The target is a nucleotide-binding protein from Bacteroidota.

Target sequence: MNYLLDTNILLIYIRDEATRDFIEKTYDPFGVNNNPIISIVTVGEIRSLAKRNHWGKKKMALLNEILGEIIIADINSEDVIEKYAEIDAFSQGRLNERPLSKSARNMGKNDLWIAAIAEVTKSTLMTTDNDFDHLDIEYFKLTKIVRKKNI

Starting minibinder sequence: QAPYVNLTSEDFEVLQLLSRGPKVDLRQAERVIGELQARHAAERSPEKRGGLEIVIDRMLARYRRVAADRAQ

Co-folded model of the target and the binder:
Amino acid sequence: MNYLLDTNILLIYIRDEATRDFIEKTYDPFGVNNNPIISIVTVGEIRSLAKRNHWGKKKMALLNEILGEIIIADINSEDVIEKYAEIDAFSQGRLNERPLSKSARNMGKNDLWIAAIAEVTKSTLMTTDNDFDHLDIEYFKLTKIVRKKNI
Amino acid sequence: QAPYVNLTSEDFEVLQLLSRGPKVDLRQAERVIGELQARHAAERSPEKRGGLEIVIDRMLARYRRVAADRAQ
Repeated sequence: MNYLLDTNILLIYIRDEATRDFIEKTYDPFGVNNNPIISIVTVGEIRSLAKRNHWGKKKMALLNEILGEIIIADINSEDVIEKYAEIDAFSQGRLNERPLSKSARNMGKNDLWIAAIAEVTKSTLMTTDNDFDHLDIEYFKLTKIVRKKNI
Repeated sequence: QAPYVNLTSEDFEVLQLLSRGPKVDLRQAERVIGELQARHAAERSPEKRGGLEIVIDRMLARYRRVAADRAQ
């Protein structure tokens, strides 16, 4: 399966061992039968977090190890650009050929790029957020991760 | 430097189908892999070469497994 991991899932891999162990046991996105993918947008987001939080050598080494194994998909393609526009119009209830059955919303710009990549890459989107819920089944499959603590 | 890749929807579809195994069209997979290998050979950017290598290595490993299974 293709798994698109959002920024919060990468942060789990870097600093939340219990939830990472759950993800690996349950979904194994880096396993031989799966293809782990992130958007190039997510690289920008996690590098910004690393700079703002002054990440040391250990966290940066782990990030670089992950980035060397994962497929990083660029946004600079016609397929992704068209899907961004379609998903934005759909989410606002302004796409005639695909009516929105839920409350209209304005998605964040990075979330739109991530959603477009998930559709183009034929991925299940793995996230901790509720911001993609209206896109589940409509554009891609959604896998919601609940953080594991205190076990 | 983070490796990255600019692939088509077909490239990602073939990548996913090779992970599942028996339903993939091996002629389509051979063509897609061959086109990616040609791009890799021509690519001068270390980041883009690295991104292509990650995808090509995954596709090749799975293609070989599927082809071996169908030869039985």

Every structure here, and every verdict on whether an edit strengthens, weakens or preserves binding, is computed rather than measured.

Design 1 models V5H/S19Y, and the pair appears to impair binding relative to the start. In the starting binder, Val5 lies in the N-terminal loop and forms backbone-to-backbone hydrogen bonds with target Ile72 and Asp74. Binder Ser19, in helix 1, rests against target Asn33 and hydrogen-bonds to target Asn35. The variant cannot be placed reliably on the target, so there are no new contacts to read. A tyrosine may be too large for the serine's site, or histidine may suit the extended backbone less well than valine, but the effects cannot be separated. The start remains the running best.

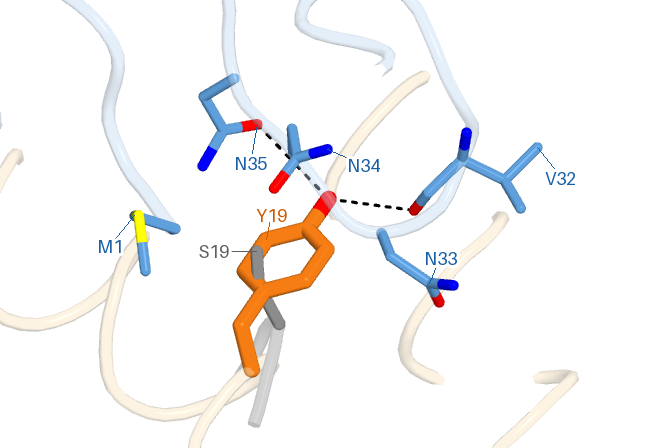
S19Y near target Met1 and Val32 through Asn35, with the old side chain in gray, the new one in orange and target residues in blue. Here and below, any dashes link polar atoms that lie close in one sampled model; the discussion ignores those that don't recur across predictions.

Design 2, F12W/Q16K/R65H, is predicted to be strongly favorable for binding. In binder helix 1, Phe12 lies against target Ile37 and Thr121. Trp12 keeps those contacts and the hydrogen bond from its backbone to target Asn2, and its larger ring also reaches target Ile71, Ala73 and Val120. Binder Lys16, like Gln16, meets target Asn2 and bonds to the backbone of target Lys122, but leans on that lysine instead of target Met1. Binder position 65, in helix 3, makes no lasting contact as either residue.

Elsewhere, binder Ser9 switches its hydrogen bond from target Asp79 to Lys122, binder Ser19 switches from target Asn35 to the Met1 backbone, and binder Arg62 loses its bond to target Asn35. Fuller coverage of a largely hydrophobic patch by the indole is a plausible source of the gain, although no edit is isolated. All three are carried forward in the new running best.

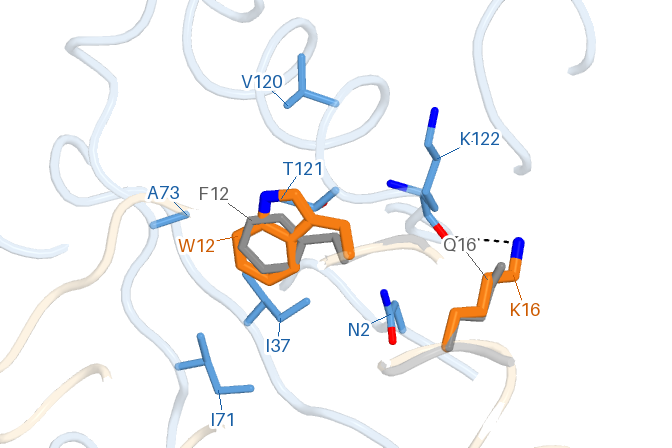
F12W/Q16K with target Asn2, Ile37, Ile71, Ala73, Val120, Thr121 and Lys122.

In design 3, there is reason to expect that L15A makes binding weaker. Binder Leu15, in helix 1, sits against target Asn35 and hydrogen-bonds to it through the binder backbone. Alanine keeps the bond but loses the packing, and the bonds from binder Ser9 and Lys16 to target Lys122 also disappear. A methyl group is probably too short to fill the space beside the asparagine. Leu15 stays in the binder.

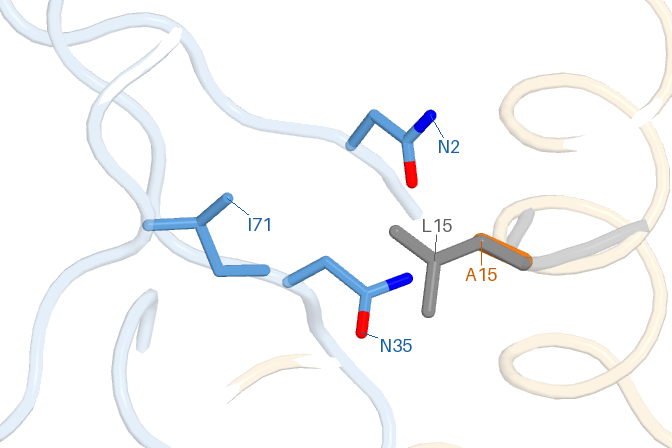
L15A beside target Asn2, Asn35 and Ile71.

Design 4 models L15I, which appears to impair binding. Binder Ile15 only grazes target Asn35, without leucine's close fit or backbone hydrogen bond. New contacts form elsewhere (binder Ser9 with target Asp79, binder Ile54 with target Ile71, binder Arg58 with the target Phe30 backbone) but do not make up the difference. Isoleucine matches leucine in size and branches closer to the backbone, so this result and the alanine one suggest that reach and shape matter here. Design 2 remains the running best.

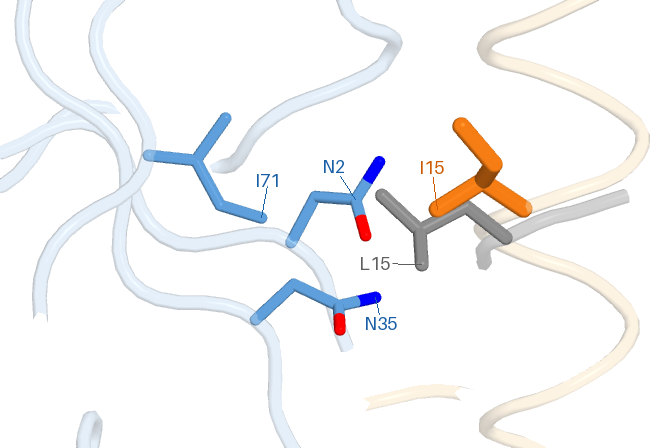
L15I with target Asn2, Asn35 and Ile71.

Design 5, V5Y/N6G/R62Q, is computed to be strongly unfavorable. The binder's N-terminal loop loses much of its hold: Tyr5 lacks valine's backbone pairing with target Ile72 and Asp74, Gly6 lacks asparagine's hydrogen bond and contact with target Asp74, and neighboring Tyr4 leaves target Ile40. Binder Lys16 also loses its bond to the target Lys122 backbone. In binder helix 3, Gln62 bonds to target Asn35 and the Val32 backbone, where arginine only skims target Val32 and Asn33. The contacts point to the loop as the likelier problem, perhaps because glycine makes it more flexible. None of the edits is kept.

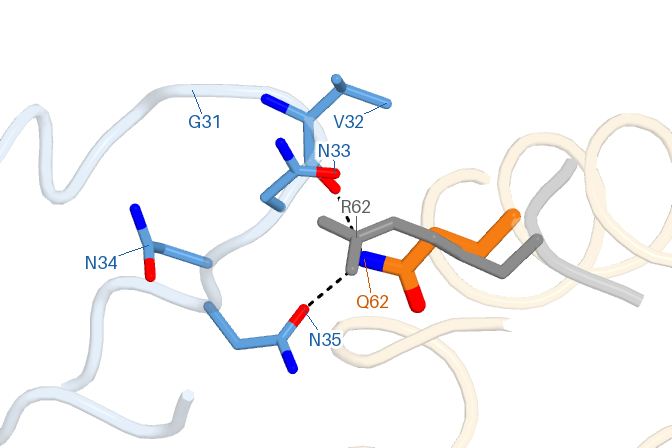
R62Q next to target Gly31 through Asn35.

In design 6, R58W is expected to make binding weaker. Binder Arg58, in helix 3, lies along target Pro36 and Ile71 and hydrogen-bonds to the target Asn34 backbone. Tryptophan preserves the nonpolar contacts but not the bond. Arginine seems to suit this site because it combines a long aliphatic stem with a tip that can donate to a backbone carbonyl. The running best keeps Arg58.

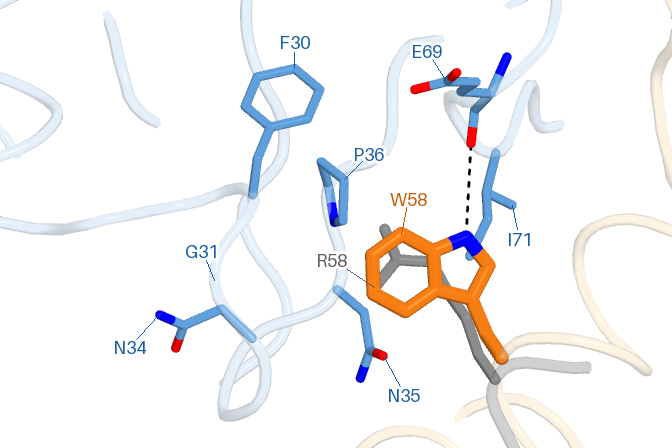
R58W among target residues including Asn34, Asn35, Pro36 and Ile71.

Design 7 models V5L/K16L/S19K, and the combination appears to impair binding severely. No dependable bound arrangement emerges. The edits affect binder Val5, paired with target Ile72 and Asp74, and binder Lys16 and Ser19, bonded to the target backbone at Lys122 and Met1 respectively. Leucine has no side-chain donor to replace lysine's, and a long lysine may crowd the serine's site, but these are untested possibilities. The edits are dropped.

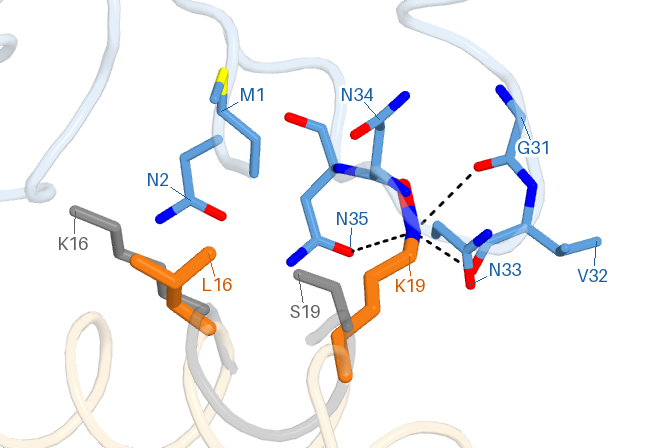
K16L/S19K with target Met1, Asn2 and Gly31 through Asn35.

Design 8, I54R, has essentially no predicted effect on binding. Binder Ile54, in helix 3, has only glancing contact with target Gly68 through Ile71. Arginine reaches further, bonding to the target backbone at Leu67, Gly68 and Ile70 and settling against target Gly68 and Ile71. The contacts do not explain the unchanged result, though the cost of desolvating and ordering a flexible, charged side chain could offset them. The running best retains Ile54.

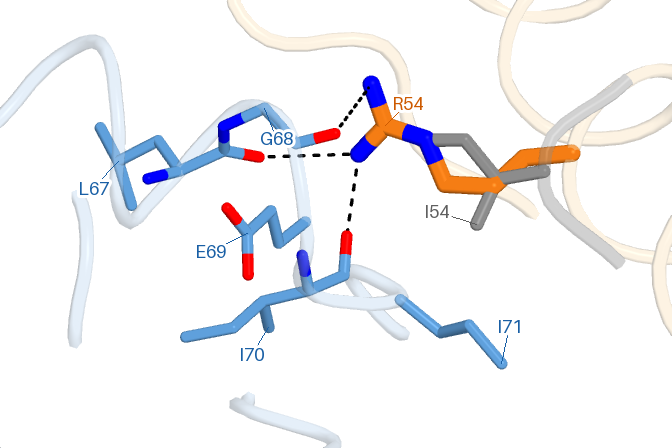
I54R alongside target Leu67 through Ile71.

In design 9, there is reason to expect that K16Y makes binding neither stronger nor weaker. Binder Tyr16 lies against target Asn2 and Lys122 as lysine does, but drops the hydrogen bond to the latter's backbone. Binder Ser9 loses its bond to target Lys122 too. These bonds therefore look dispensable or replaceable, which supports lost packing as the reason for the L15A result. The edit is not carried forward.

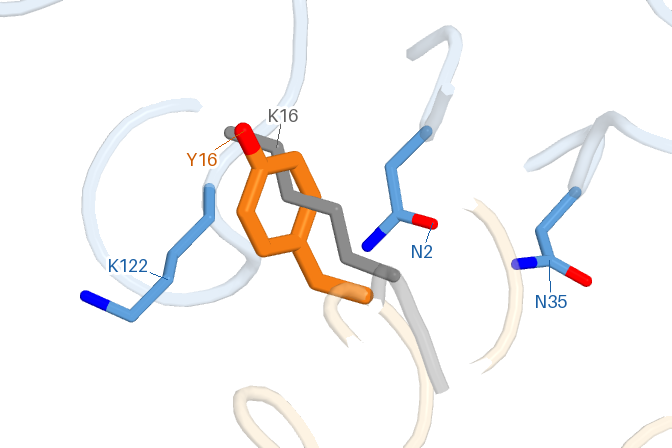
K16Y near target Asn2, Asn35 and Lys122.

Design 10 models V55L/R58A, which appears to weaken binding greatly. Binder Val55 and Arg58 both contact target Ile71 from helix 3, and the arginine also engages target Pro36 and the Asn34 backbone. The variant's placement is too uncertain to assign contacts. Alanine could supply neither arginine's reach nor its side-chain hydrogen bond, in line with the R58W result, but the larger residue at binder position 55 may contribute as well. The running best is unchanged.

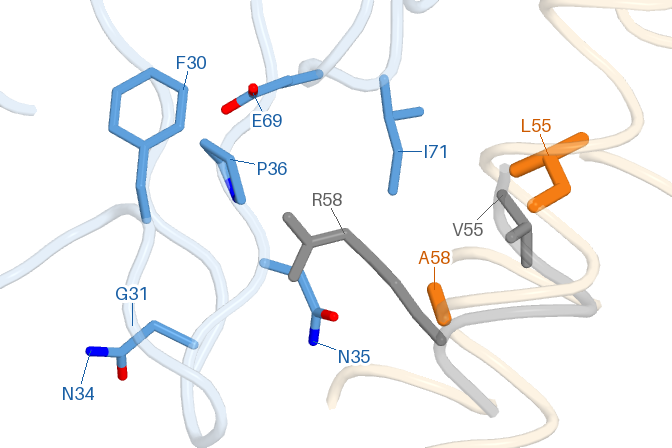
V55L/R58A with target residues including Asn34, Pro36, Glu69 and Ile71.

Design 11, R58Y, is predicted to be strongly unfavorable. This edit alone leaves the binder without a well-defined position on the target. Tyrosine has a hydroxyl, but its rigid ring probably cannot follow arginine's path past target Pro36 and Ile71 to the Asn34 backbone. Why it fares worse than tryptophan is not evident from the contacts. Binder Arg58 stays.

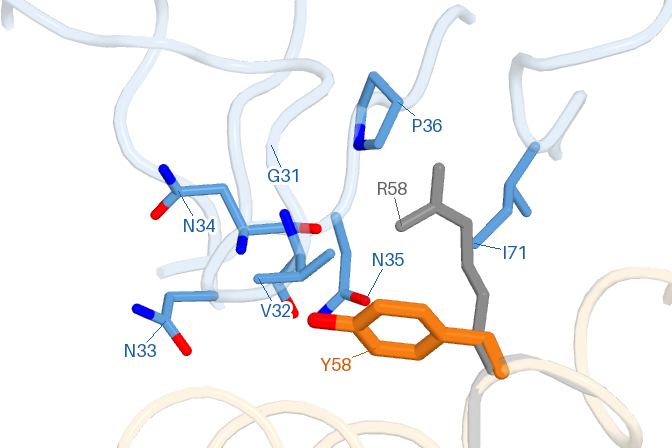
R58Y, overlaid on the earlier design's pose, with target Gly31 through Pro36 and Ile71.

In design 12, R62F is expected to leave binding about as strong as before. Binder Arg62 only brushes target Val32 and Asn33, whereas phenylalanine fits against both and against target Asn35. Meanwhile, the hydrogen bond between the binder Leu15 backbone and target Asn35 is lost. The gain and loss may cancel, and a positive charge seems unnecessary at this position. Design 2 is still the running best.

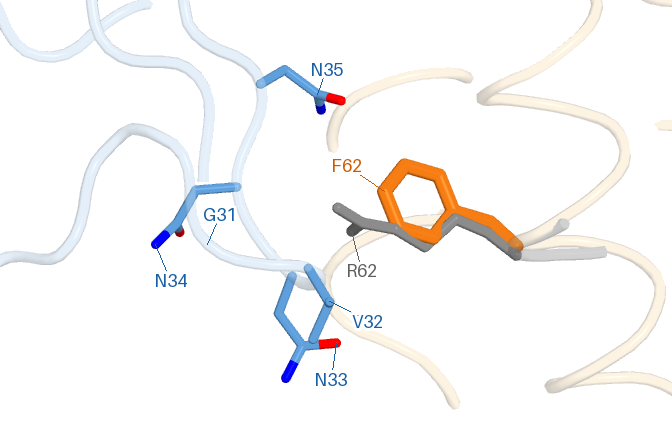
R62F beside target Gly31 through Asn35.

Design 13 models R20E, and it appears to enhance binding. In binder helix 1, Arg20 hardly reaches target Met1, while Glu20 rests against it. Neighboring Ser19 on the binder regains its hydrogen bond to target Asn35, and binder Lys16 gives up its bond to the target Lys122 backbone. A negative side chain may be better suited to the positively charged amino terminus of the modeled target chain, although no salt bridge is seen. R20E is carried forward, making this the running best.

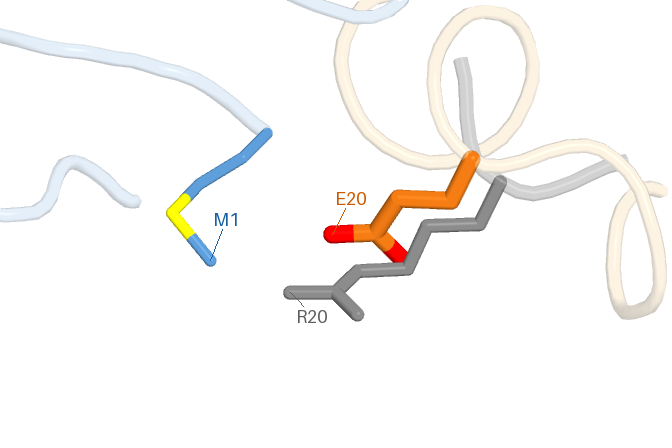
R20E next to target Met1.

Design 14, A2V/R62Q, is computed to be favorable. In the binder's N-terminal loop, Ala2 makes only faint contact with target Val43, Arg47 and Ile72, and the larger Val2 makes a firmer hydrophobic contact with target Val43. Binder Arg62, which bonds to target Asn33 in design 13, gives way to a glutamine that bonds to target Asn35 and the Val32 backbone. A shorter side chain whose amide both donates and accepts may fit this polar stretch better. The same glutamine bonds form in design 5, consistent with the loop edits causing that loss. Neither edit is tested alone, and both enter the new running best.

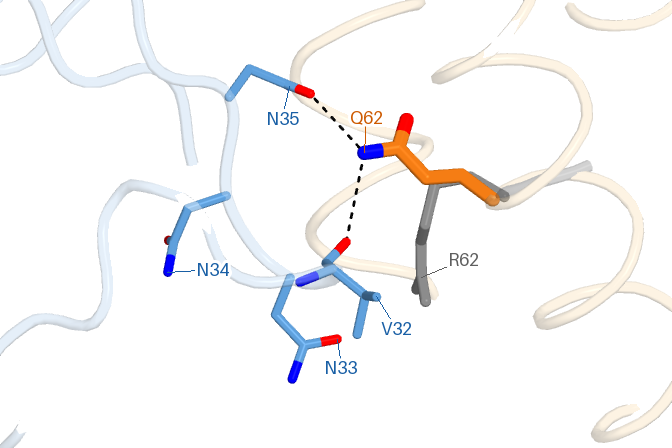
R62Q with target Val32, Asn33, Asn34 and Asn35.

In design 15, there is reason to expect that V5N/E20I/Q62I makes binding much weaker. The variant yields no trustworthy complex. Binder Ile62 cannot make glutamine's side-chain bonds to target Val32 and Asn35, and binder Ile20 removes the charge beside target Met1. At binder position 5, asparagine is less inclined than valine to the extended shape suited to pairing with target Ile72 and Asp74. Any of these could contribute, and none is kept.

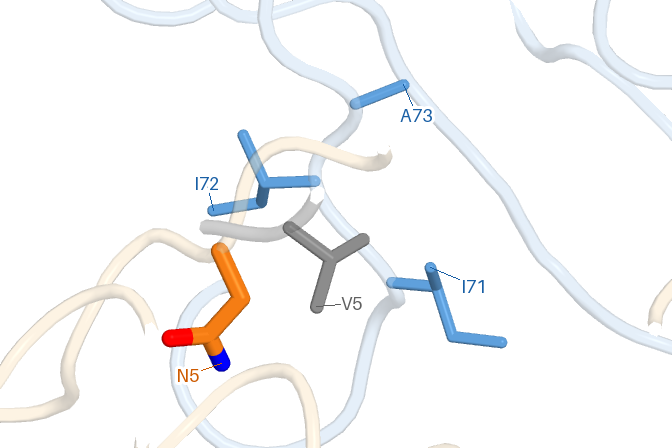
V5N, overlaid on the earlier design's pose, with target Ile71, Ile72 and Ala73.

Design 16 models P3A, which appears to leave binding unaffected. Binder Pro3, in the N-terminal loop, has only marginal contact with target Leu67 and Ile72, and alanine just grazes the latter. The proline ring seems to add little through either contact or rigidity. The edit is not adopted.

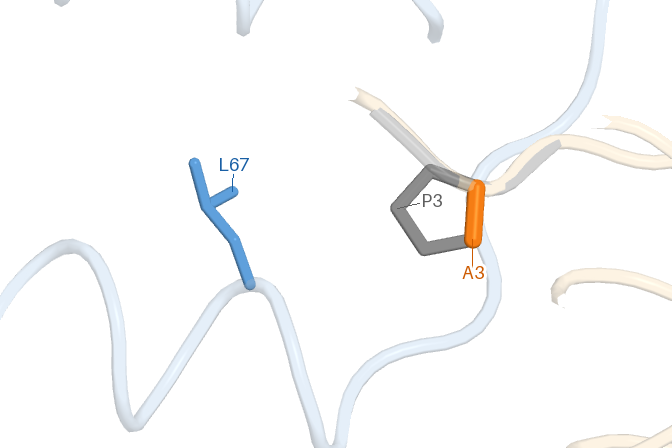
P3A near target Leu67.

The best design overall is design 14. It differs from the start by A2V/F12W/Q16K/R20E/R62Q/R65H, is predicted to bind far better, and has a confidently modeled interface.

Final minibinder sequence: QVPYVNLTSEDWEVLKLLSEGPKVDLRQAERVIGELQARHAAERSPEKRGGLEIVIDRMLAQYRHVAADRAQ

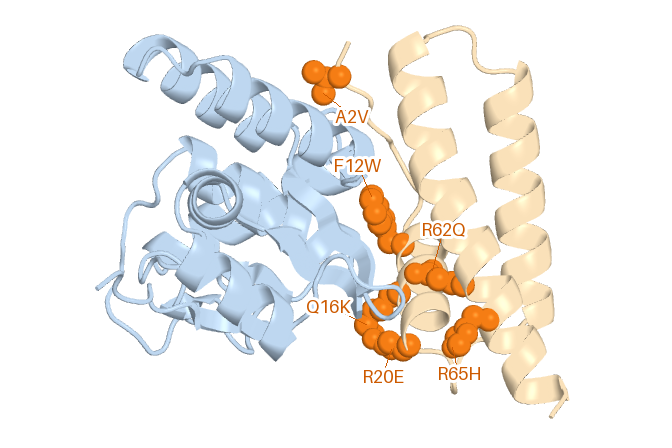
The whole final complex, with the target in pale blue, the binder in pale orange and the side chains that differ from the start as orange spheres.

Against this target, the predictions favor a binder that covers the hydrophobic strand residues around target Ile37 and Ile71 and offers hydrogen bonds to the stretch from target Gly31 to Asn35. On binder helix 1, they favor leucine at 15 against target Asn35 and glutamate over arginine at 20 beside target Met1, each supported by single edits. The best design also has a large aromatic, Trp12, over the hydrophobic patch and a small polar Ser19 among the target's asparagines, though these positions are varied only in combinations. On binder helix 3, the preferred arrangement is Val55 against target Ile71, a long, flexible donor in Arg58 and, less certainly, an amide at 62. The binder's N-terminal loop adds Val2 against target Val43, Tyr4 against target Ile40, Asn6 bonded to target Asp74, and the Val5 backbone paired with target Ile72 and Asp74.

The predictions argue against shortening binder Leu15 or moving its branch point, and against replacing binder Arg58 with an aromatic. Every combination that alters binder Val5 or Ser19 also fares worse, so both are safest left alone. Binder positions 3, 16 and 54 tolerate the single edits tried, and extra hydrogen bonds from position 54 bring no predicted gain in binding.